# Editing a nanobody against a bacterial TIGR04076 family protein

The surface of interest on the target, a bacterial TIGR04076 family protein, consists mostly of loops, with a few strand residues and part of a helix. The helix presents a tryptophan and basic side chains, while the loops mix small polar, aliphatic and charged residues.

Target sequence: MHSLETLVEHAVQVEGVRKSDVRSGDWVLVDTRNSLYSIYVLGGGLYSVSGGWFDRKGLAPATLTINGCTWGGRAIKADMVAAPGLCLEFGNDIVTTRIQRIRLIRGRAGGRKPH

Starting nanobody: QVQLVESGGGLVQPGGSLRLSCVASGFPDNADIIPGMGWFRQAPGKEREGLSRISLDPSGATSYSDSVKGRFTISRDNAKNTVYLQMNSLKPEDTAVYYCARLPSSSLRVSPFDYWGQGTQVTVSS

Folding the sequences together gives this model.
Amino acid sequence: MHSLETLVEHAVQVEGVRKSDVRSGDWVLVDTRNSLYSIYVLGGGLYSVSGGWFDRKGLAPATLTINGCTWGGRAIKADMVAAPGLCLEFGNDIVTTRIQRIRLIRGRAGGRKPH
Amino acid sequence: QVQLVESGGGLVQPGGSLRLSCVASGFPDNADIIPGMGWFRQAPGKEREGLSRISLDPSGATSYSDSVKGRFTISRDNAKNTVYLQMNSLKPEDTAVYYCARLPSSSLRVSPFDYWGQGTQVTVSS
Repeated sequence: MHSLETLVEHAVQVEGVRKSDVRSGDWVLVDTRNSLYSIYVLGGGLYSVSGGWFDRKGLAPATLTINGCTWGGRAIKADMVAAPGLCLEFGNDIVTTRIQRIRLIRGRAGGRKPH
Repeated sequence: QVQLVESGGGLVQPGGSLRLSCVASGFPDNADIIPGMGWFRQAPGKEREGLSRISLDPSGATSYSDSVKGRFTISRDNAKNTVYLQMNSLKPEDTAVYYCARLPSSSLRVSPFDYWGQGTQVTVSS
């Protein structure tokens, strides 16, 4: 497994990431107004999250679910990991500032056996 | 220094109204998350119960627990860093200490990461 710095060179900026679009071993990088969140897909609806609020609180990496994306306390798009212009709500119910940019890094071993 | 100061509590008859205020100060503007302000209450021998939340982003989105929806209204004045709870049609079961909170989350559940004021007593009694 390469370091995250090496893997970022292969990141593709995307206009959104649905929960069904990611597999174990993928990274979703989410830039918000003031923070970068690094989301590693564990599989089974679980994610390992670092950056932003989690770093500031000394909780990173945190294993949790993602509730989805919200407009700012209104209805939630529960099928999304990240969508531009929306806010990311994690399973502990914290909500990021507006998402500015989303990058996806496909993992080699995520959801595929190497042999 | 982070402070939340509630005011406006007191004694009121059933069917009456009160308006609570909460002044927030010392919170930094550079948030990693969208903060909210909320009102909770705790009656003796009961768990602290979330009543209402208002988002501090420009949307000002609000939410209410079923127990107070239609009777209580949360609002804010960003220029004064103040959040209000207008309580109408008060009942004896609304008697409690009311707390203002600065919330890191979208929910009305109590969280170890919430910031709390000192509380203000509301007593509804004939």

All structures and binding outcomes here are computational predictions, not experimental measurements. Residues are numbered sequentially along each chain, not by an antibody scheme. Each candidate is made from the best design so far, initially the starting nanobody, which the model cannot place reliably on the target.

## Candidate 1: S107R

The binder's S107, in CDR3, has no assignable contacts and becomes a long, positively charged arginine. The candidate ranks about the same as the start, and the edit is not kept. Its placement remains uncertain, so there is no evidence that the charge finds a partner.

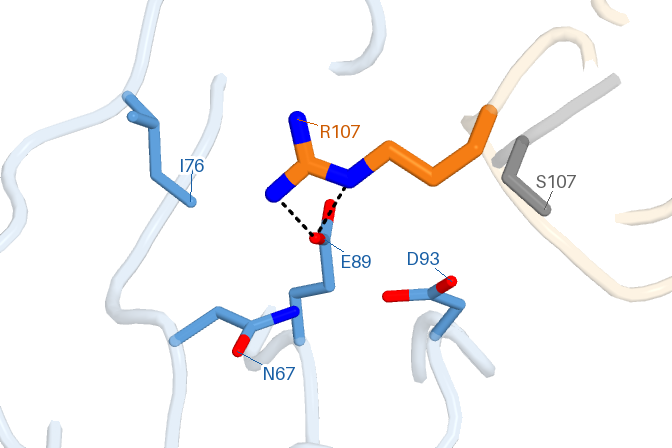
S107R near target N67, I76, E89 and D93, with the old side chain gray, the new one orange and target residues blue, as in all close-ups. Each close-up shows one of several predicted models, with close polar atoms joined by dashes; the text goes by what most predictions agree on, which may be fewer bonds.

## Candidate 2: D32T

In CDR1, threonine replaces the binder's D32, whose partners are unknown at this stage. This version is less likely to bind, by the model, and D32 stays. Losing the negative charge may matter, but there is no dependable structure to show why.

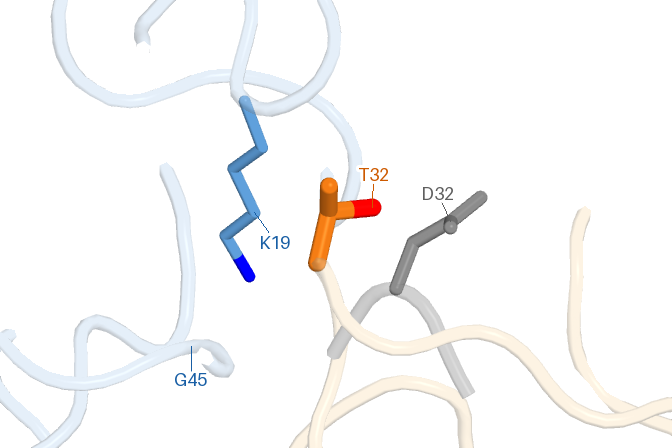
D32T with target K19 and G45, the old binder laid onto the new pose.

## Candidate 3: S55R

The binder's S55, a CDR2 residue with no established contacts, gains bulk and charge as arginine. The edit is predicted to be damaging and is dropped. The binding mode is still unresolved, leaving the cause open.

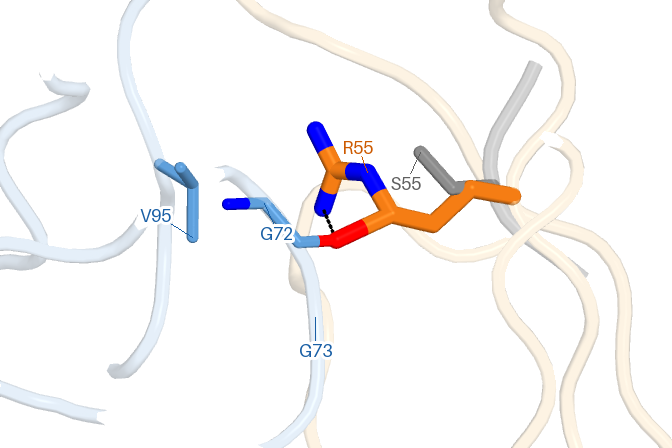
S55R with target G72, G73 and V95.

## Candidate 4: I34H

Histidine puts a polar ring in place of the binder's I34 in CDR1, where contacts are likewise undefined. The candidate ranks lower, so isoleucine remains. A preference for an aliphatic side chain is plausible, though neither complex is modelled well enough to confirm it.

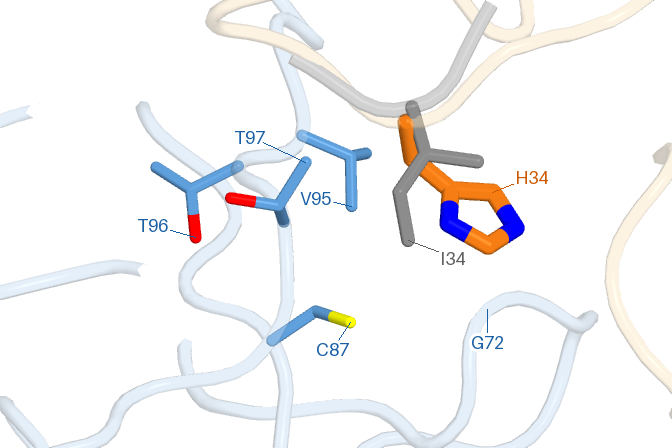
I34H with target G72, C87, V95, T96 and T97.

## Candidate 5: S106N

The binder's S106 in CDR3, also without known partners, trades its hydroxyl for a longer amide. The edit is expected to enhance affinity, and this becomes the best design so far.

The nanobody now takes up a credible position. Its N106 hydrogen-bonds to target E89, rests against V95 and forms a backbone-to-backbone hydrogen bond with D93. Asparagine probably reaches E89 and V95 more easily than serine, helping to anchor the loop.

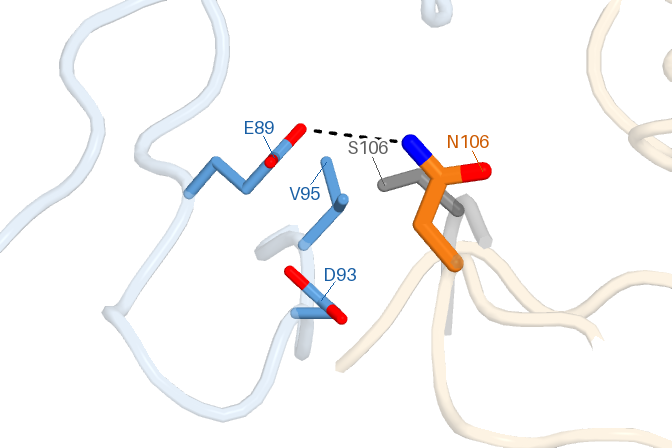
S106N with target E89, D93 and V95.

## Candidate 6: D32R

With S106N in place, the binder's D32 hydrogen-bonds to target S35, lies against G52, W53 and R56, and forms a salt bridge with R56. Arginine reverses its charge. The edit is predicted to destabilize the complex severely and is discarded. The defined binding mode disappears, perhaps because a long cation both crowds the site and repels target R56.

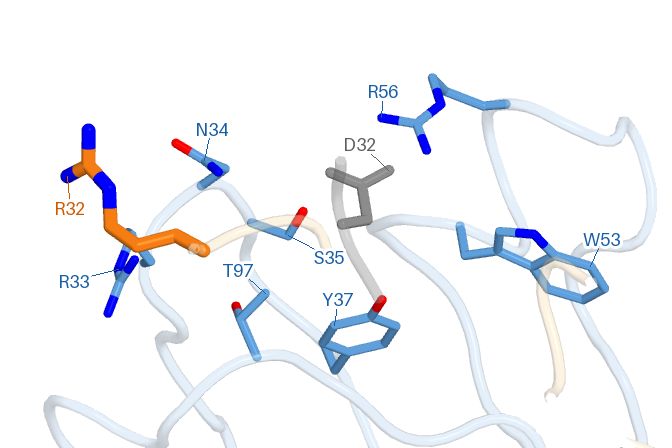
D32R laid onto the earlier design's pose, with target residues including S35, Y37, W53 and R56.

## Candidate 7: D32Y

The same binder aspartate, partner to target S35 and R56, becomes a neutral, aromatic tyrosine. The candidate ranks far lower, and D32 is retained. No trustworthy placement emerges. Since threonine, arginine and tyrosine all fall short, the position seems to favor a compact carboxylate.

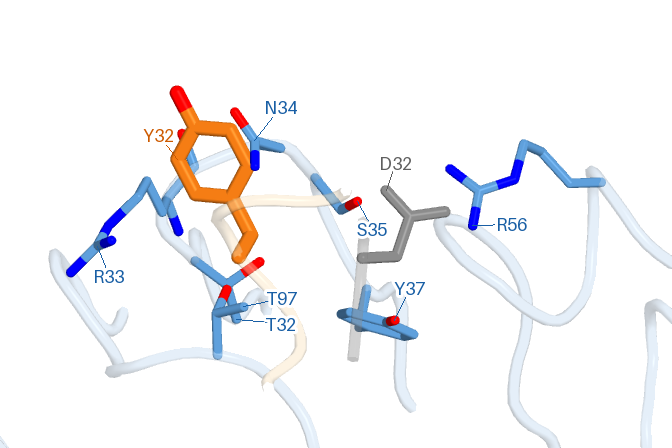
D32Y laid onto the earlier design's pose, with target residues including T32, S35, Y37 and R56.

## Candidate 8: F113P

The binder's F113, in CDR3, sits against target W53 and L59 and is changed to proline. By the model, the result is much less likely to bind, and it is set aside. Its contacts cannot be read reliably. Proline removes the aromatic surface and restricts the backbone, and either could account for the loss.

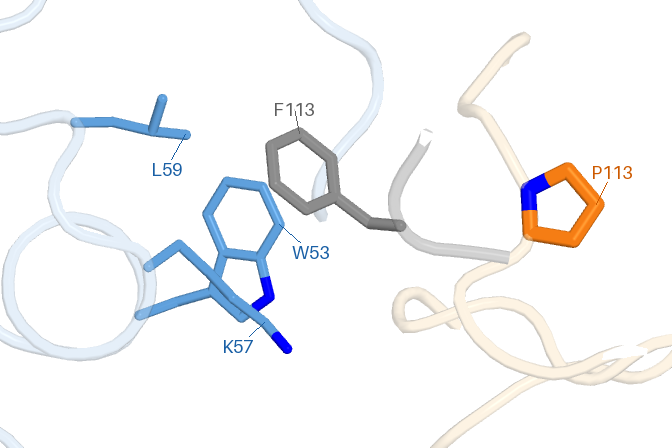
F113P laid onto the earlier design's pose, with target W53, K57 and L59.

## Candidate 9: D57I

Hydrophobic isoleucine replaces the binder's D57, a CDR2 residue with no persistent target contact. The edit is expected to reduce affinity and is not carried forward. The nanobody's position becomes uncertain, a result that direct contacts do not explain.

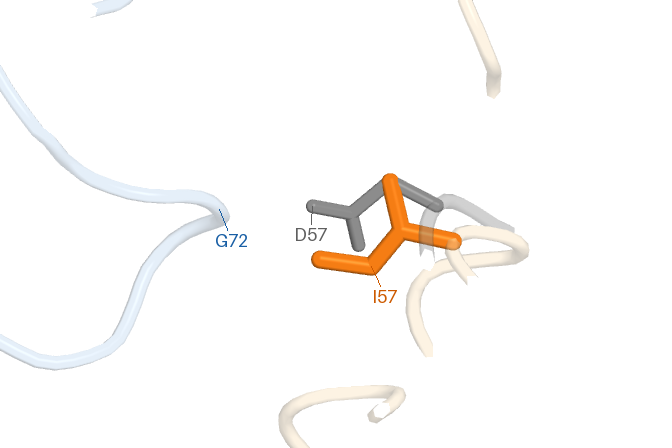
D57I laid onto the earlier design's pose, with target G72.

## Candidate 10: D57T

Threonine offers a small, polar alternative to the binder's D57, which has no regular partner on the target. It is predicted to be very damaging, so aspartate stays. Again the complex is poorly defined. Both replacements remove a charge and add branching next to the backbone, so an effect on CDR2 shape or overall electrostatics is possible.

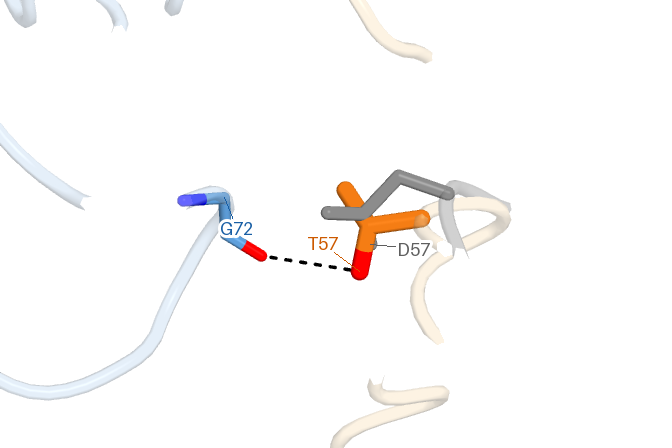
D57T with target G72.

## Candidate 11: I33V

The binder's I33, in CDR1, nestles against target W53, I94 and V95. Valine shortens it by one carbon. This candidate ranks lower and is dropped. The model no longer settles on a placement, suggesting that the shorter side chain underfills this hydrophobic patch.

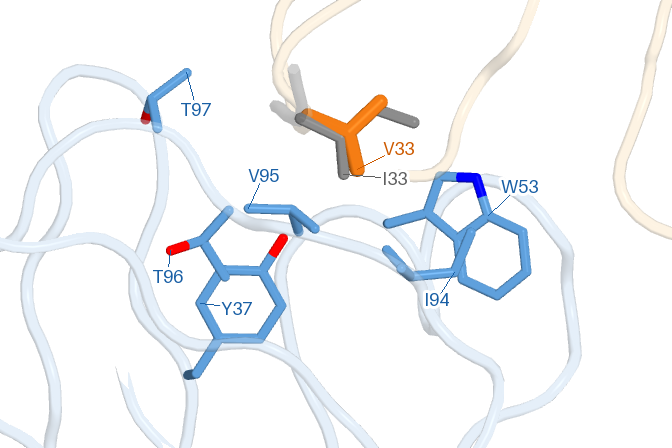
I33V with target residues including Y37, W53, I94 and V95.

## Candidate 12: A31D

The binder's A31, in CDR1, only grazes target N34 and T97. Aspartate adds length and a negative charge. The edit is predicted to stabilize the complex, making A31D+S106N the best design so far.

The binder's D31 and N30 now both form hydrogen bonds to target R56 that involve backbone atoms. Next door, binder D32 gains a hydrogen bond to target T32 and contact with N34, while giving up its packing against G52, W53 and R56. The benefit may come from this resettling of CDR1, together with an acid placed near the basic helix.

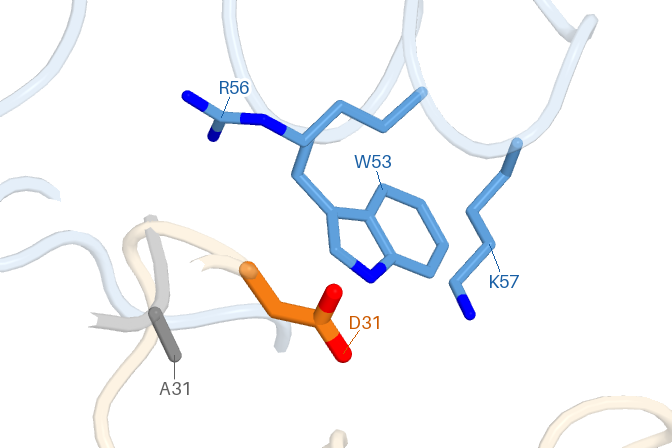
A31D with target W53, R56 and K57.

## Candidate 13: A61V

In CDR2, the binder's A61 touches target R74 and is enlarged to valine. The edit is predicted to be tolerated, with no clear gain, and the best design so far is unchanged. V61 meets target G73 instead, apparently exchanging one peripheral contact for another of similar value.

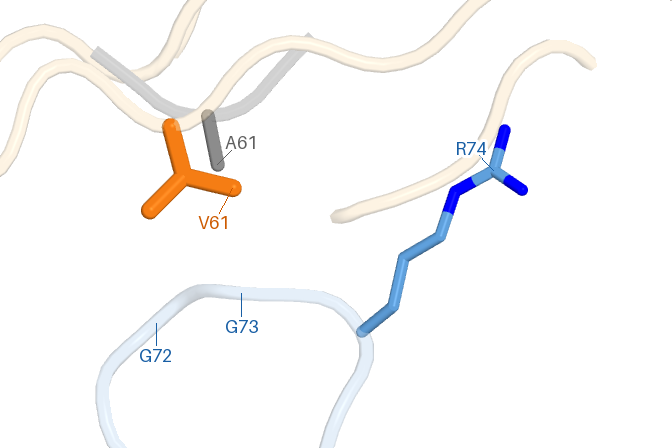
A61V with target G72, G73 and R74.

## Candidate 14: I33L

The binder's I33 now leans on target W53. Leucine keeps its volume and hydrophobicity but moves the branch point. A large reduction in affinity is expected, and the edit is rejected. The candidate has no well-defined position on the target. Taken with valine, this suggests that the site is sensitive to shape as well as size.

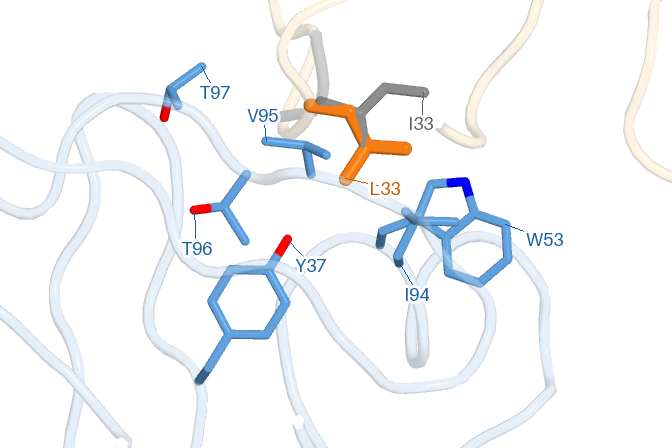
I33L with target residues including Y37, W53, I94 and V95.

## Candidate 15: I34W

The binder's I34 contacts target C87, T96 and T97, and its backbone hydrogen-bonds to that of V95. Tryptophan introduces a much larger ring system. The candidate ranks far lower, so I34 stays. With no reliable complex to inspect, one possibility is that rings, whether histidine or tryptophan, fit poorly here and disturb the backbone pairing.

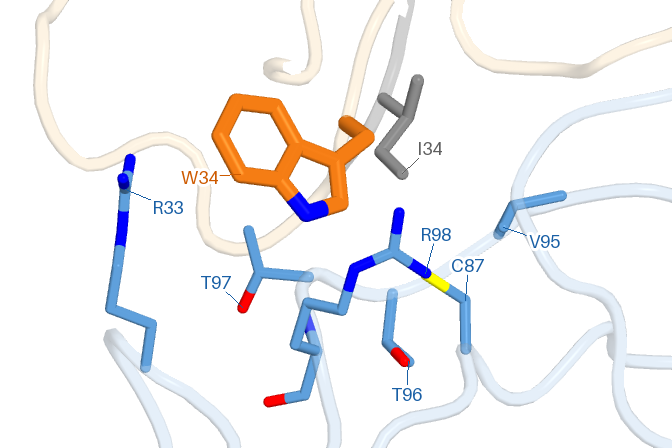
I34W with target residues including C87, V95, T96 and T97.

## Candidate 16: N106S

This edit restores the original serine while keeping A31D. The binder's N106 hydrogen-bonds to target E89, touches D93 and V95, and pairs with the D93 backbone. The reversion is predicted to be strongly damaging, and asparagine is kept.

S106 preserves the backbone bond but loses the other interactions, and binder I34 loses contact with target T96. Because the backbone bond survives, the advantage of asparagine most likely lies in its side chain.

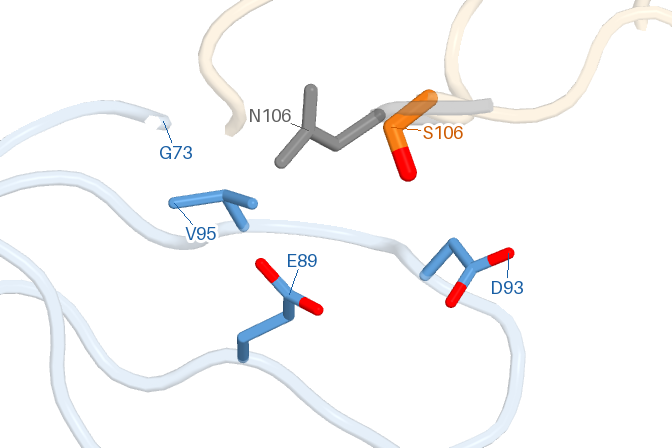
N106S with target G73, E89, D93 and V95.

## Candidate 17: L56D

The binder's L56, in CDR2, makes no lasting contact with the target and changes from a hydrophobic residue to an acid. The candidate is more likely to bind, by the model, and the edit joins the best design so far.

D56 has no consistent target partner either, although binder D31 gains contact with target W53. The contacts offer no direct explanation. An indirect shift in the loops or a more suitable overall charge may contribute.

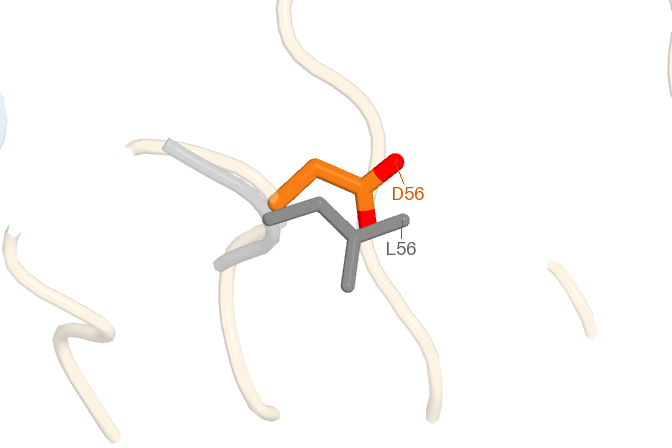
L56D, with no target residue close enough to be drawn.

## Candidate 18: I33E

Glutamate replaces the binder's I33, which lies against target W53 and I94. The edit is predicted to destabilize the complex greatly and is not adopted. The model loses any firm placement, consistent with the cost of burying a charge among nonpolar residues and with losing the particular fit of isoleucine.

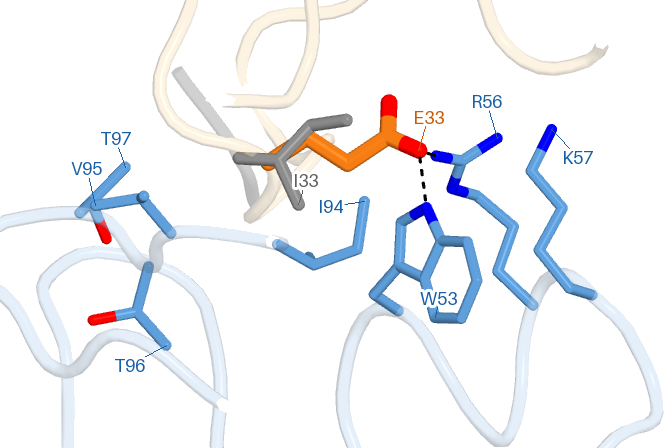
I33E with target residues including W53, R56, K57 and I94.

## The resulting design: A31D+L56D+S106N

The best design overall is candidate 17, which carries A31D+L56D+S106N. It ranks far higher than the start, although confidence in its predicted interface is only moderate.

Final sequence: QVQLVESGGGLVQPGGSLRLSCVASGFPDNDDIIPGMGWFRQAPGKEREGLSRISDDPSGATSYSDSVKGRFTISRDNAKNTVYLQMNSLKPEDTAVYYCARLPSNSLRVSPFDYWGQGTQVTVSS

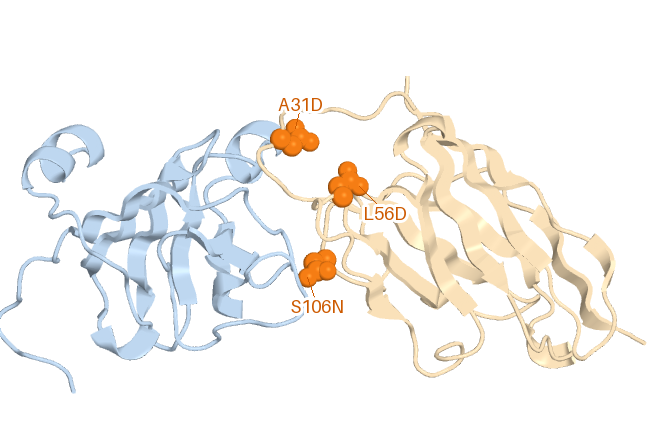
The whole final complex, with the target pale blue, the binder pale orange and the side chains that differ from the start as orange spheres.

## What this target wants from a binder

The predictions favor an interface carried by CDR1 and CDR3, with short acids followed by precisely shaped aliphatic residues in CDR1. In the final model, binder D31 forms a salt bridge with target K57 and touches W53, while binder N30 makes a backbone hydrogen bond with target R56. Binder D32 hydrogen-bonds to target T32, S35, Y37 and T97 and to the N34 backbone, a hydroxyl-rich setting well suited to a carboxylate. Isoleucine is preferred at binder position 33, against target W53 and I94, and at position 34, against target T96.

In CDR3, the model favors asparagine at 106 to reach target E89, and phenylalanine at 113 to cover target W53 and L59, though only proline is tried in its place. Binder S105 and S107 rest against target D93. Backbone pairing ties both loops down, joining binder D32, I34 and N106 to target T97, V95 and D93, respectively. In CDR2, aspartates at binder positions 56 and 57 are favored for reasons the contacts leave unclear.

The predictions argue against removing the acid at binder position 32 or 57, placing a ring at 34, shortening N106, or introducing arginine at 55 or proline at 113. At position 33 they disfavor a negative charge, and even the close relatives valine and leucine.